The target, a thioredoxin family protein from Chloroflexota: MGCKSAKNDKTGRSEPSPTSDYPLFFVAEYDPTRDPAVDLVNAVAEAQQSNRRILLDIGGDWCGWCHILDEFIEQHTDINQALRQNFVILKVNYSQDNFNDAFLQQYPAAAGYPHFYILESDGTFLHSQNTAELEEGQSYNPAVFMAFIEQWKPQS

The starting design, a 67-residue minibinder: VNEDLELESSWWVTLSDGTELLMLEVKNKNGRTWEVMVDSEDEAEELFEEMKTSDYEELKRNYLRPR

The predicted pose of the binder on its target:
């Protein structure tokens, strides 16, 4: 990668962007045929190259709140953009077809789904997040969700 | 033999692609609640008939996830 520095900015904050626009999901589906250990190795390489942390999104297609979460992220452009810029996001399947117990046992037990694990760019475990704490009514609270992102994004 | 499980509430969620999901809140006699997603009212009825006769631990693994 070339070192491209950009200037700030009209509002005191013009950022030079890196030239990449990251996809929201590194692994976009809860897929029982995938090996999450292999996916994580690939995610670490990506996270280190892009100076992002890793967010494991544990859930399944059976999970109604997982669908509501995806809808919430799609509907909130600021949340969507903050996630893309700060995390390599992997969906990890947890379902009757494959609970991925061997992979998931290395992390604290989830209380419900979807569940988030935050990892350093090198894959070291940092934080276990019960996503029910981010809810409001029948969806998610944007300010609480953004605060969660700000707390766990890479720190300079 | 899960006579103690009750439907507490339900609501429809419409996703932006038009998909509709029926969310169910289920409660046992001890006051604990779970949320379950089904695709239709018919599927909800089938689930409740199955809940009357299923082993509770199997039902939890398959359908009832804690919130």
């Amino acid at each position: 990668m070339g070192c491209k520095s950009a200037k700030n900015d009209k509002t005191g904050r013009s950022e030079p962007s890196p030239t990449s626009d990251y996809p929201l999901f590194f692994v976009a589906e809860y897929d029982p045929t995938r090996d999450p250990a292999v996916d994580l190795v690939n995610a670490v390489a990506e996270a280190q190259q892009s100076n992002r942390r890793i967010l494991l999104d544990i859930g399944g297609d059976w999970c109604g709140w997982c669908h509501i979460l995806d809808e919430f992220i799609e509907q909130h452009t600021d949340i969507n953009q903050a996630l893309r810029q700060n995390f390599v996001i992997l969906k990890v399947n947890y379902s009757q077809d494959n609970f991925n117990d061997a992979f998931l046992q290395q992390y604290p037990a989830a209380a419900g789904y979807p569940h988030f694990y935050i990892l350093e760019s090198d894959g070291t475990f940092l934080h276990s997040q019960n996503t029910a704490e981010l809810e409001e009514g029948q969806s998610y609270n944007p300010a609480v969700f953004m605060a969660f992102i700000e707390q766990w994004k890479p720190q300079s | 033999v899960n006579e103690d499980l009750e439907l507490e509430s339900s609501w429809w969620v419409t996703l932006s692609d038009g998909t509709e999901l029926l969310m169910l809140e289920v409660k046992n006699k001890n006051g604990r609640t779970w949320e379950v997603m089904v695709d239709s009212e018919d599927e909800a009825e089938e689930l409740f008939e199955e809940m009357k006769t299923s082993d509770y631990e199997e039902l939890k693994r398959n359908y009832l996830r804690p919130r």

The site centred on the target's Trp62 and the helix after it, which presented Gly64, Trp65, His67, Ile68 and Glu71. Three binder strands lay against this surface, while the binder's second helix and C-terminal tail reached toward the target's loops. All structures and binding outcomes here were computed, and none came from an experiment.

Each candidate carried one binder substitution and was compared with the parent sequence, the best design up to that point.

## Candidate 1: N62L

Asn62, in the binder's second helix, grazed the target's Gln96. With leucine there, predicted binding was unchanged, and the parent sequence stayed. Leu62 rested more fully against Gln96, to no evident benefit.

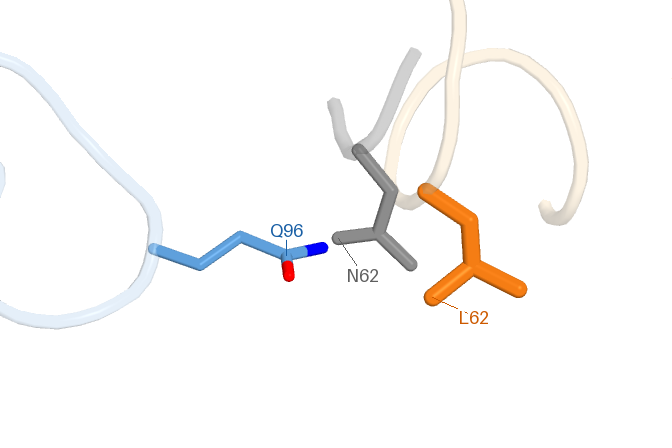
N62L beside the target's Gln96, with the old side chain gray, the new one orange and target residues blue. The close-ups each come from a single predicted structure, whose polar contacts are dashed; only those that persist from model to model count as bonds in the text.

## Candidate 2: W11F

Phenylalanine replaced Trp11, a first-strand residue lying against the target's Gln138. Computed binding went down. Phe11 touched both Gln138 and Ile68 of the target, and binder Leu15 reached target His67, so the contacts did not explain the loss.

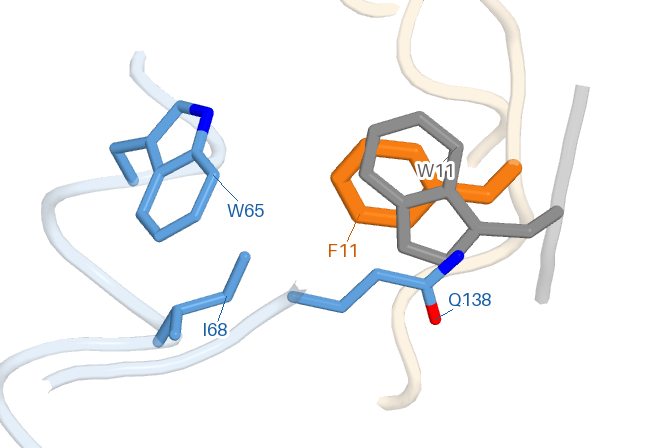
W11F with the target's Trp65, Ile68 and Gln138.

## Candidate 3: E35D

Glu35, on the third strand, leaned on the target's Trp65 and hydrogen-bonded to it. Shortening it to aspartate made the modelled interaction stronger, and E35D entered the parent sequence. Asp35 kept both contacts, although binder Arg67 left Trp65. The shorter acid may have held the same bond with less flexibility to lose.

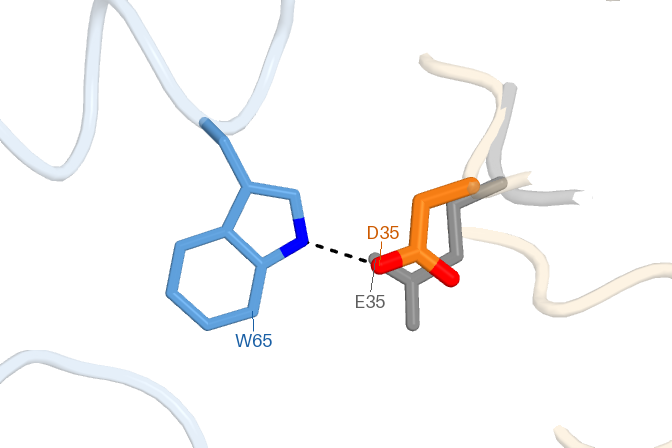
E35D next to the target's Trp65.

## Candidate 4: W11F

Binder Trp11, still against the target's Gln138, was changed to phenylalanine again, now alongside Asp35. Computed binding held level, and tryptophan stayed. Phe11 again added a contact with target Ile68. The cost of this substitution apparently depended on the rest of the sequence.

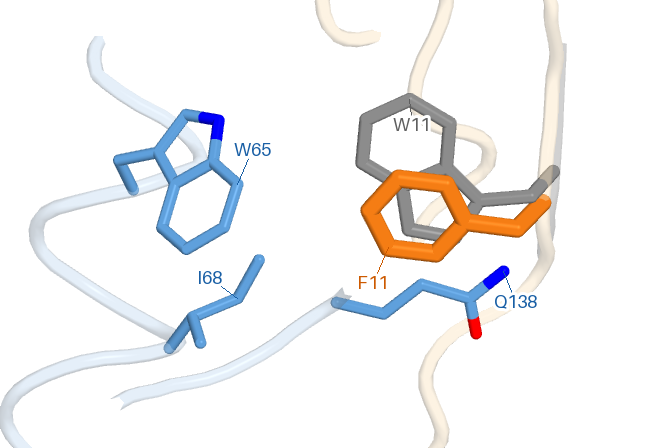
W11F near Trp65, Ile68 and Gln138 of the target.

## Candidate 5: L15T

Leu15, on the first strand, rested against the target's Glu71. Threonine in its place was predicted to be harmful. It only brushed Glu71, probably lacking leucine's reach, and a new hydrogen bond from binder Asn62 to target Gln96 did not compensate.

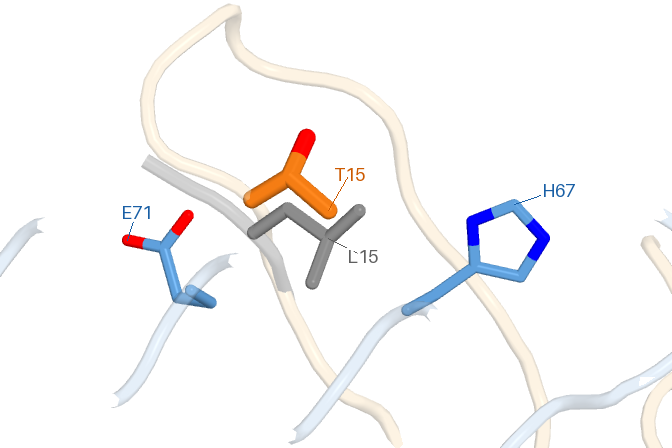
L15T with the target's His67 and Glu71.

## Candidate 6: M23V

Valine replaced Met23, which extended from the second strand onto the target's Gly64 and Ile68. Predicted binding was greatly reduced, and the binder could no longer be placed reliably. A short, branched residue may have failed to fill the space over the glycine, but there were no dependable contacts to confirm this.

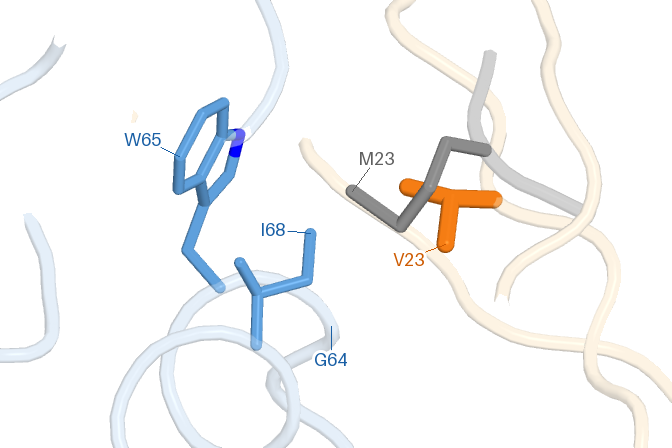
M23V with the target's Gly64, Trp65 and Ile68.

## Candidate 7: R65I

In this parent sequence, the tail residue Arg65 lay against the target's Gln96. Isoleucine was predicted to be harmless but was not adopted. It settled against target Trp62, Tyr94 and Tyr113, gaining aromatic neighbours without an apparent advantage.

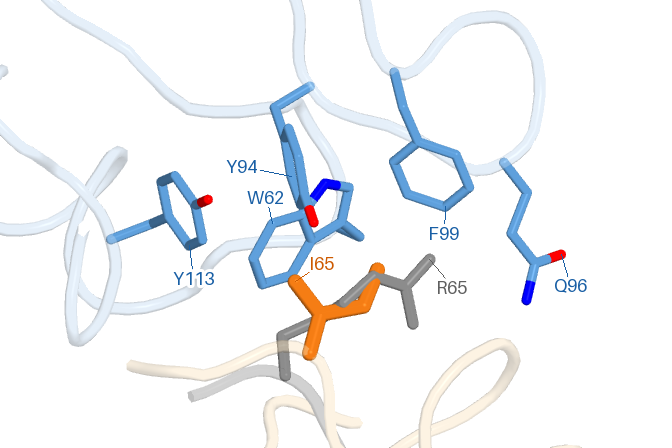
R65I among the target's Trp62, Tyr94, Gln96, Phe99 and Tyr113.

## Candidate 8: L21F

Leu21, a second-strand residue touching the target's His67, became phenylalanine. Computed binding went up, and L21F was carried forward. The ring covered target Gly64 as well as His67. Glycine leaves a helix's backbone exposed, and a flat ring plausibly suited that surface.

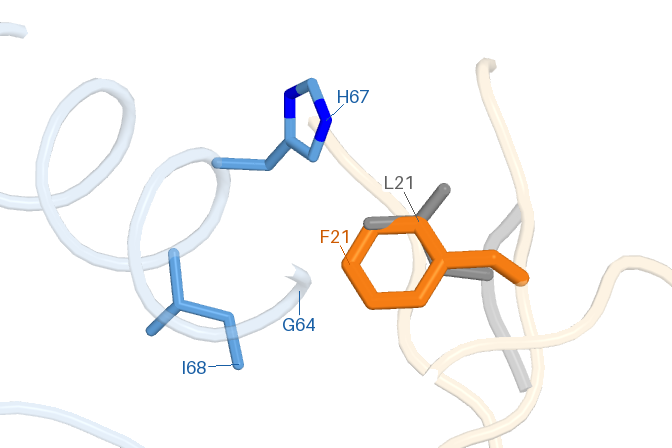
L21F beside the target's Gly64, His67 and Ile68.

## Candidate 9: F21R

The new Phe21, over the target's Gly64 and His67, was exchanged for arginine. The modelled interaction became much weaker. Arg21 found no lasting partner, and binder Met37 lost target Trp62. A flexible, charged chain seemed a poor match for a patch that had accepted leucine and phenylalanine.

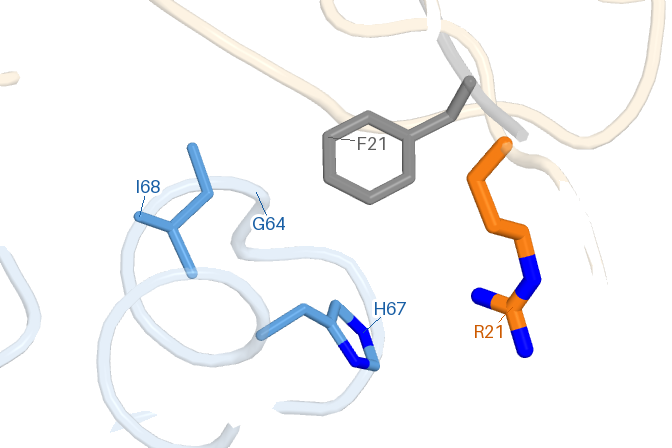
F21R with the target's Gly64, His67 and Ile68.

## Candidate 10: L15R

Arginine next replaced binder Leu15, the neighbour of target Glu71. This was predicted to diminish binding. Despite its opposite charge, Arg15 merely skimmed Glu71 and nearby His67. Binder Ser16 lost a hydrogen bond to Glu71, and binder Met37 parted from target Trp62. Together with the threonine result, this suggested that nonpolar fit mattered more than charge here.

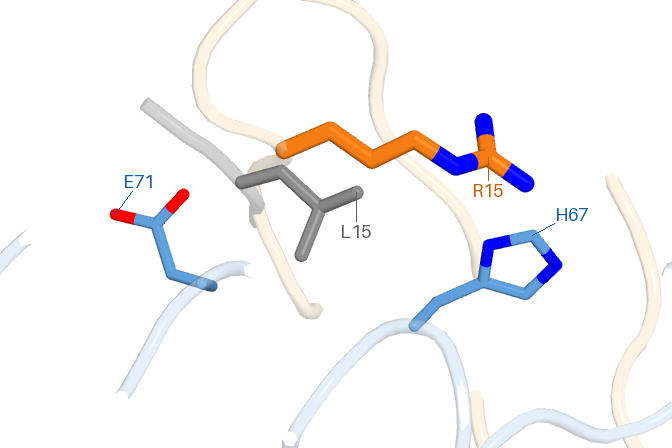
L15R near the target's His67 and Glu71.

## Candidate 11: R67M

The binder's last residue, Arg67, formed a salt bridge with target Glu135. Methionine left predicted binding unchanged and was not kept. It made only glancing contact with target Gly112 and Tyr113, so the lost bridge had probably contributed little.

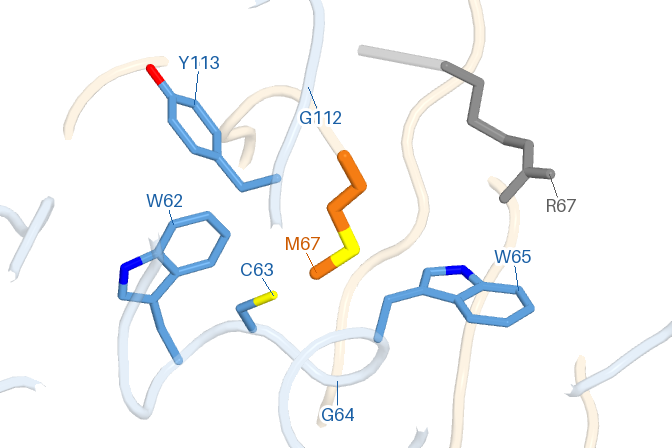
R67M, with the old binder laid onto the new pose, near the target's Trp62, Trp65, Gly112 and Tyr113.

## Candidate 12: P66Y

Tyrosine replaced Pro66, a tail residue resting on the target's Ala111. The modelled interaction stayed about as strong, and proline remained. Tyr66 scarcely reached target Trp62, suggesting that neither ring was an anchor.

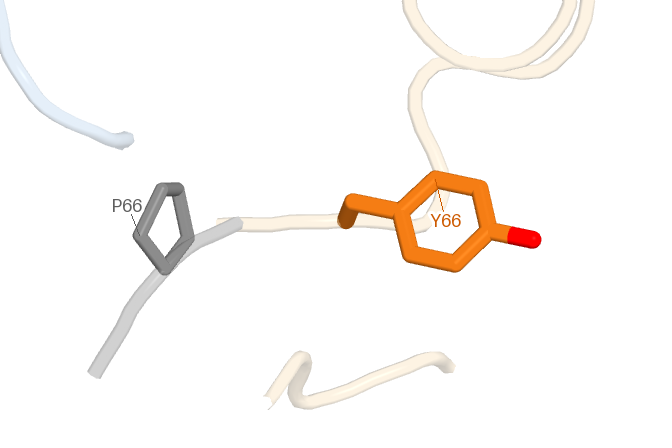
P66Y, with the old binder laid onto the new pose and no target residue close enough to draw.

## Candidate 13: R65Q

Binder Arg65 now lay against the target's Trp65, Gly112, Tyr113, Pro114 and Ala132, bonding to the Tyr113 backbone and pairing with Glu135. With glutamine instead, computed binding hardly moved, so the parent sequence stood. Gln65 kept only the Gly112 and Tyr113 contacts, including the hydrogen bond. The others appeared dispensable.

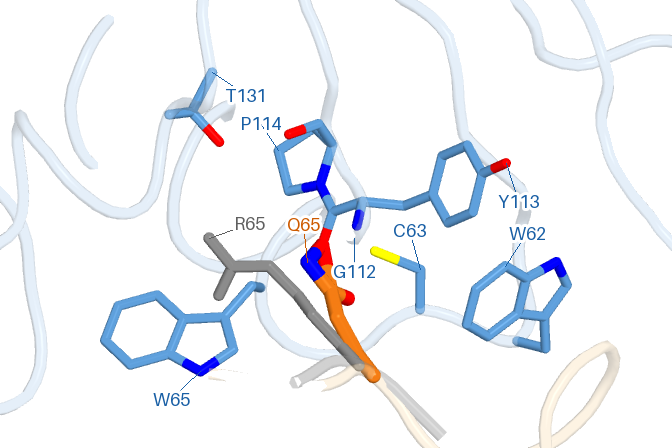
R65Q among target residues including Trp65, Gly112, Tyr113 and Pro114.

## Candidate 14: N62H

Binder Asn62, by now touching and hydrogen-bonding to target Gln96, became histidine. The change was predicted to be neutral and was not retained. His62 made little contact, but binder Arg61 gained a backbone hydrogen bond with Gln96, perhaps offsetting the loss.

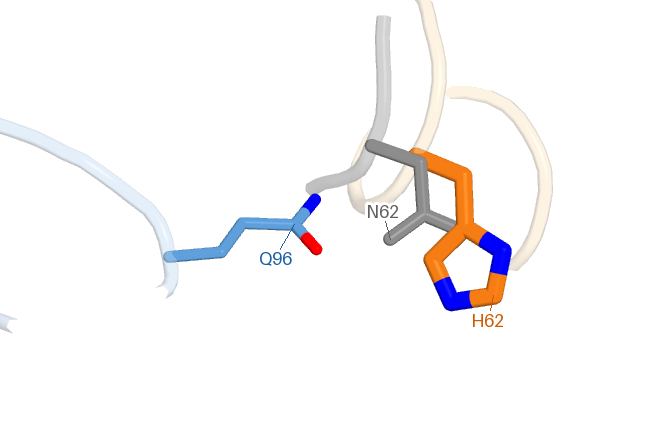
N62H beside the target's Gln96, with the old binder laid onto the new pose.

## Candidate 15: L64G

Leu64, in the loop after the binder's second helix, had no consistent target contact. Glycine there was predicted to boost binding greatly and joined the parent sequence.

The glycine itself only brushed target Ala111, Gly112 and Tyr113. However, binder Tyr63 now met target Trp62, and binder Arg65 hydrogen-bonded to the backbones of target Ala110 and Ala111, while binder Met23 left target Ile68. Glycine's small size and backbone freedom probably let its neighbours settle onto the target.

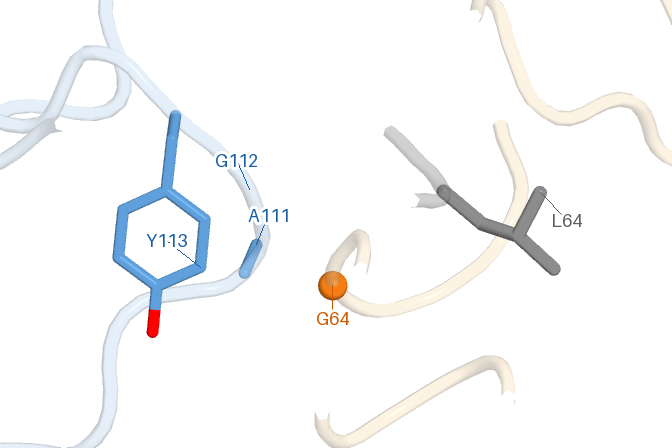
L64G near the target's Ala111, Gly112 and Tyr113, with the old binder laid onto the new pose.

## Candidate 16: M37Y

Met37, on the third strand, fitted against the target's Trp62, Gly64 and His67. Tyrosine sent computed binding sharply down. Position 37 kept those partners and added a backbone-to-backbone hydrogen bond with Trp62, but binder Arg65 lost its bond to target Ala110. The rigid, bulkier ring may have disturbed the seating of the tail.

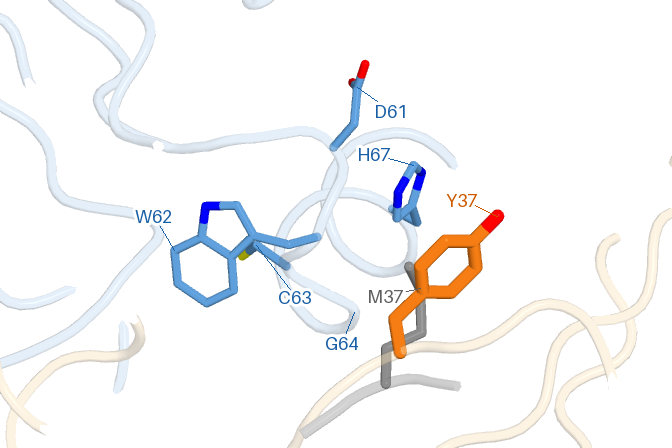
M37Y with the target's Asp61, Trp62, Cys63, Gly64 and His67.

## Candidate 17: Y63M

Methionine replaced Tyr63, which leaned from the second helix onto target Trp62. The modelled interaction got far weaker. Met63 hardly met Trp62, and binder Ser16, Arg61 and Arg65 lost hydrogen bonds to target Gln75, Tyr94 and Ala110, respectively. The aromatic contact may have steadied the wider interface.

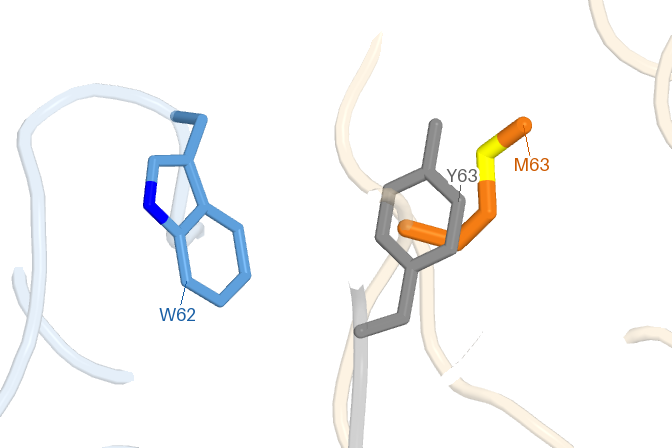
Y63M beside the target's Trp62.

## Candidate 18: D35S

Binder Asp35, which touched and hydrogen-bonded to target Trp65, became serine. Predicted binding was severely reduced. Ser35 kept only the hydrogen bond. Binder Met23 regained target Ile68, but binder Arg61, Asn62 and Tyr63 lost contacts with target Tyr94, Gln96 and Trp62, respectively. A hydrogen bond alone seemed insufficient without the carboxylate's charge or bulk.

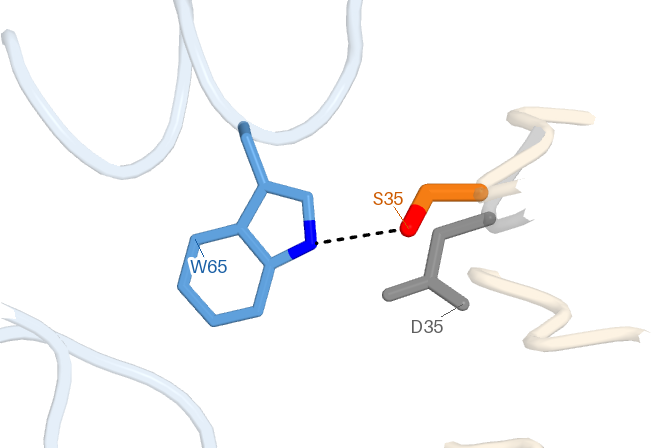
D35S next to the target's Trp65.

## The final design

The best design combined E35D, L21F and L64G. Its predicted binding was greatly improved over the start, and its interface was modelled with confidence.

Its sequence: VNEDLELESSWWVTLSDGTEFLMLEVKNKNGRTWDVMVDSEDEAEELFEEMKTSDYEELKRNYGRPR

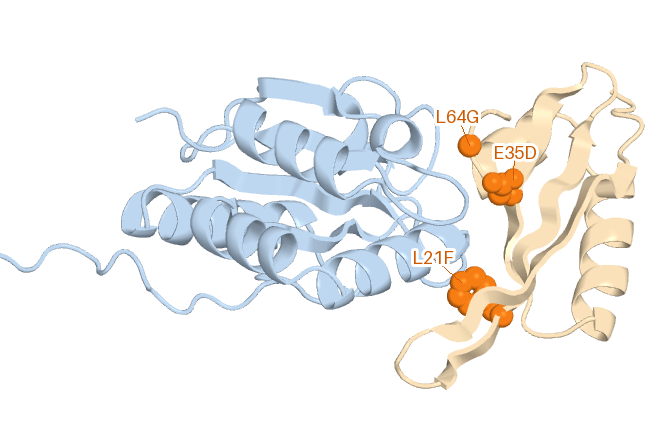
The final complex, with the target pale blue, the binder pale orange and side chains that differ from the start as orange spheres.

## What the target favoured

Over the target's helix, the predictions favoured nonpolar binder side chains: phenylalanine at 21 and flexible methionines at 23 and 37 around target Gly64, and leucine at 15 beside target Glu71. Binder Val13 and Ser16 also touched this helix but were never varied, and tryptophan was the safer choice at 11. Each of the site's tryptophans had a preferred binder partner, the short acid Asp35 for Trp65 and the aromatic Tyr63 for Trp62. Glycine at binder position 64 appeared to enable that aromatic contact and the tail's bonds to the target backbone.

Binder positions 62, 65, 66 and 67 tolerated the substitutions tried, though all preceded L64G. The predictions argued against arginine at 15 or 21, short branched residues at 15 or 23, tyrosine at 37, and giving up either the carboxylate at 35 or the ring at 63.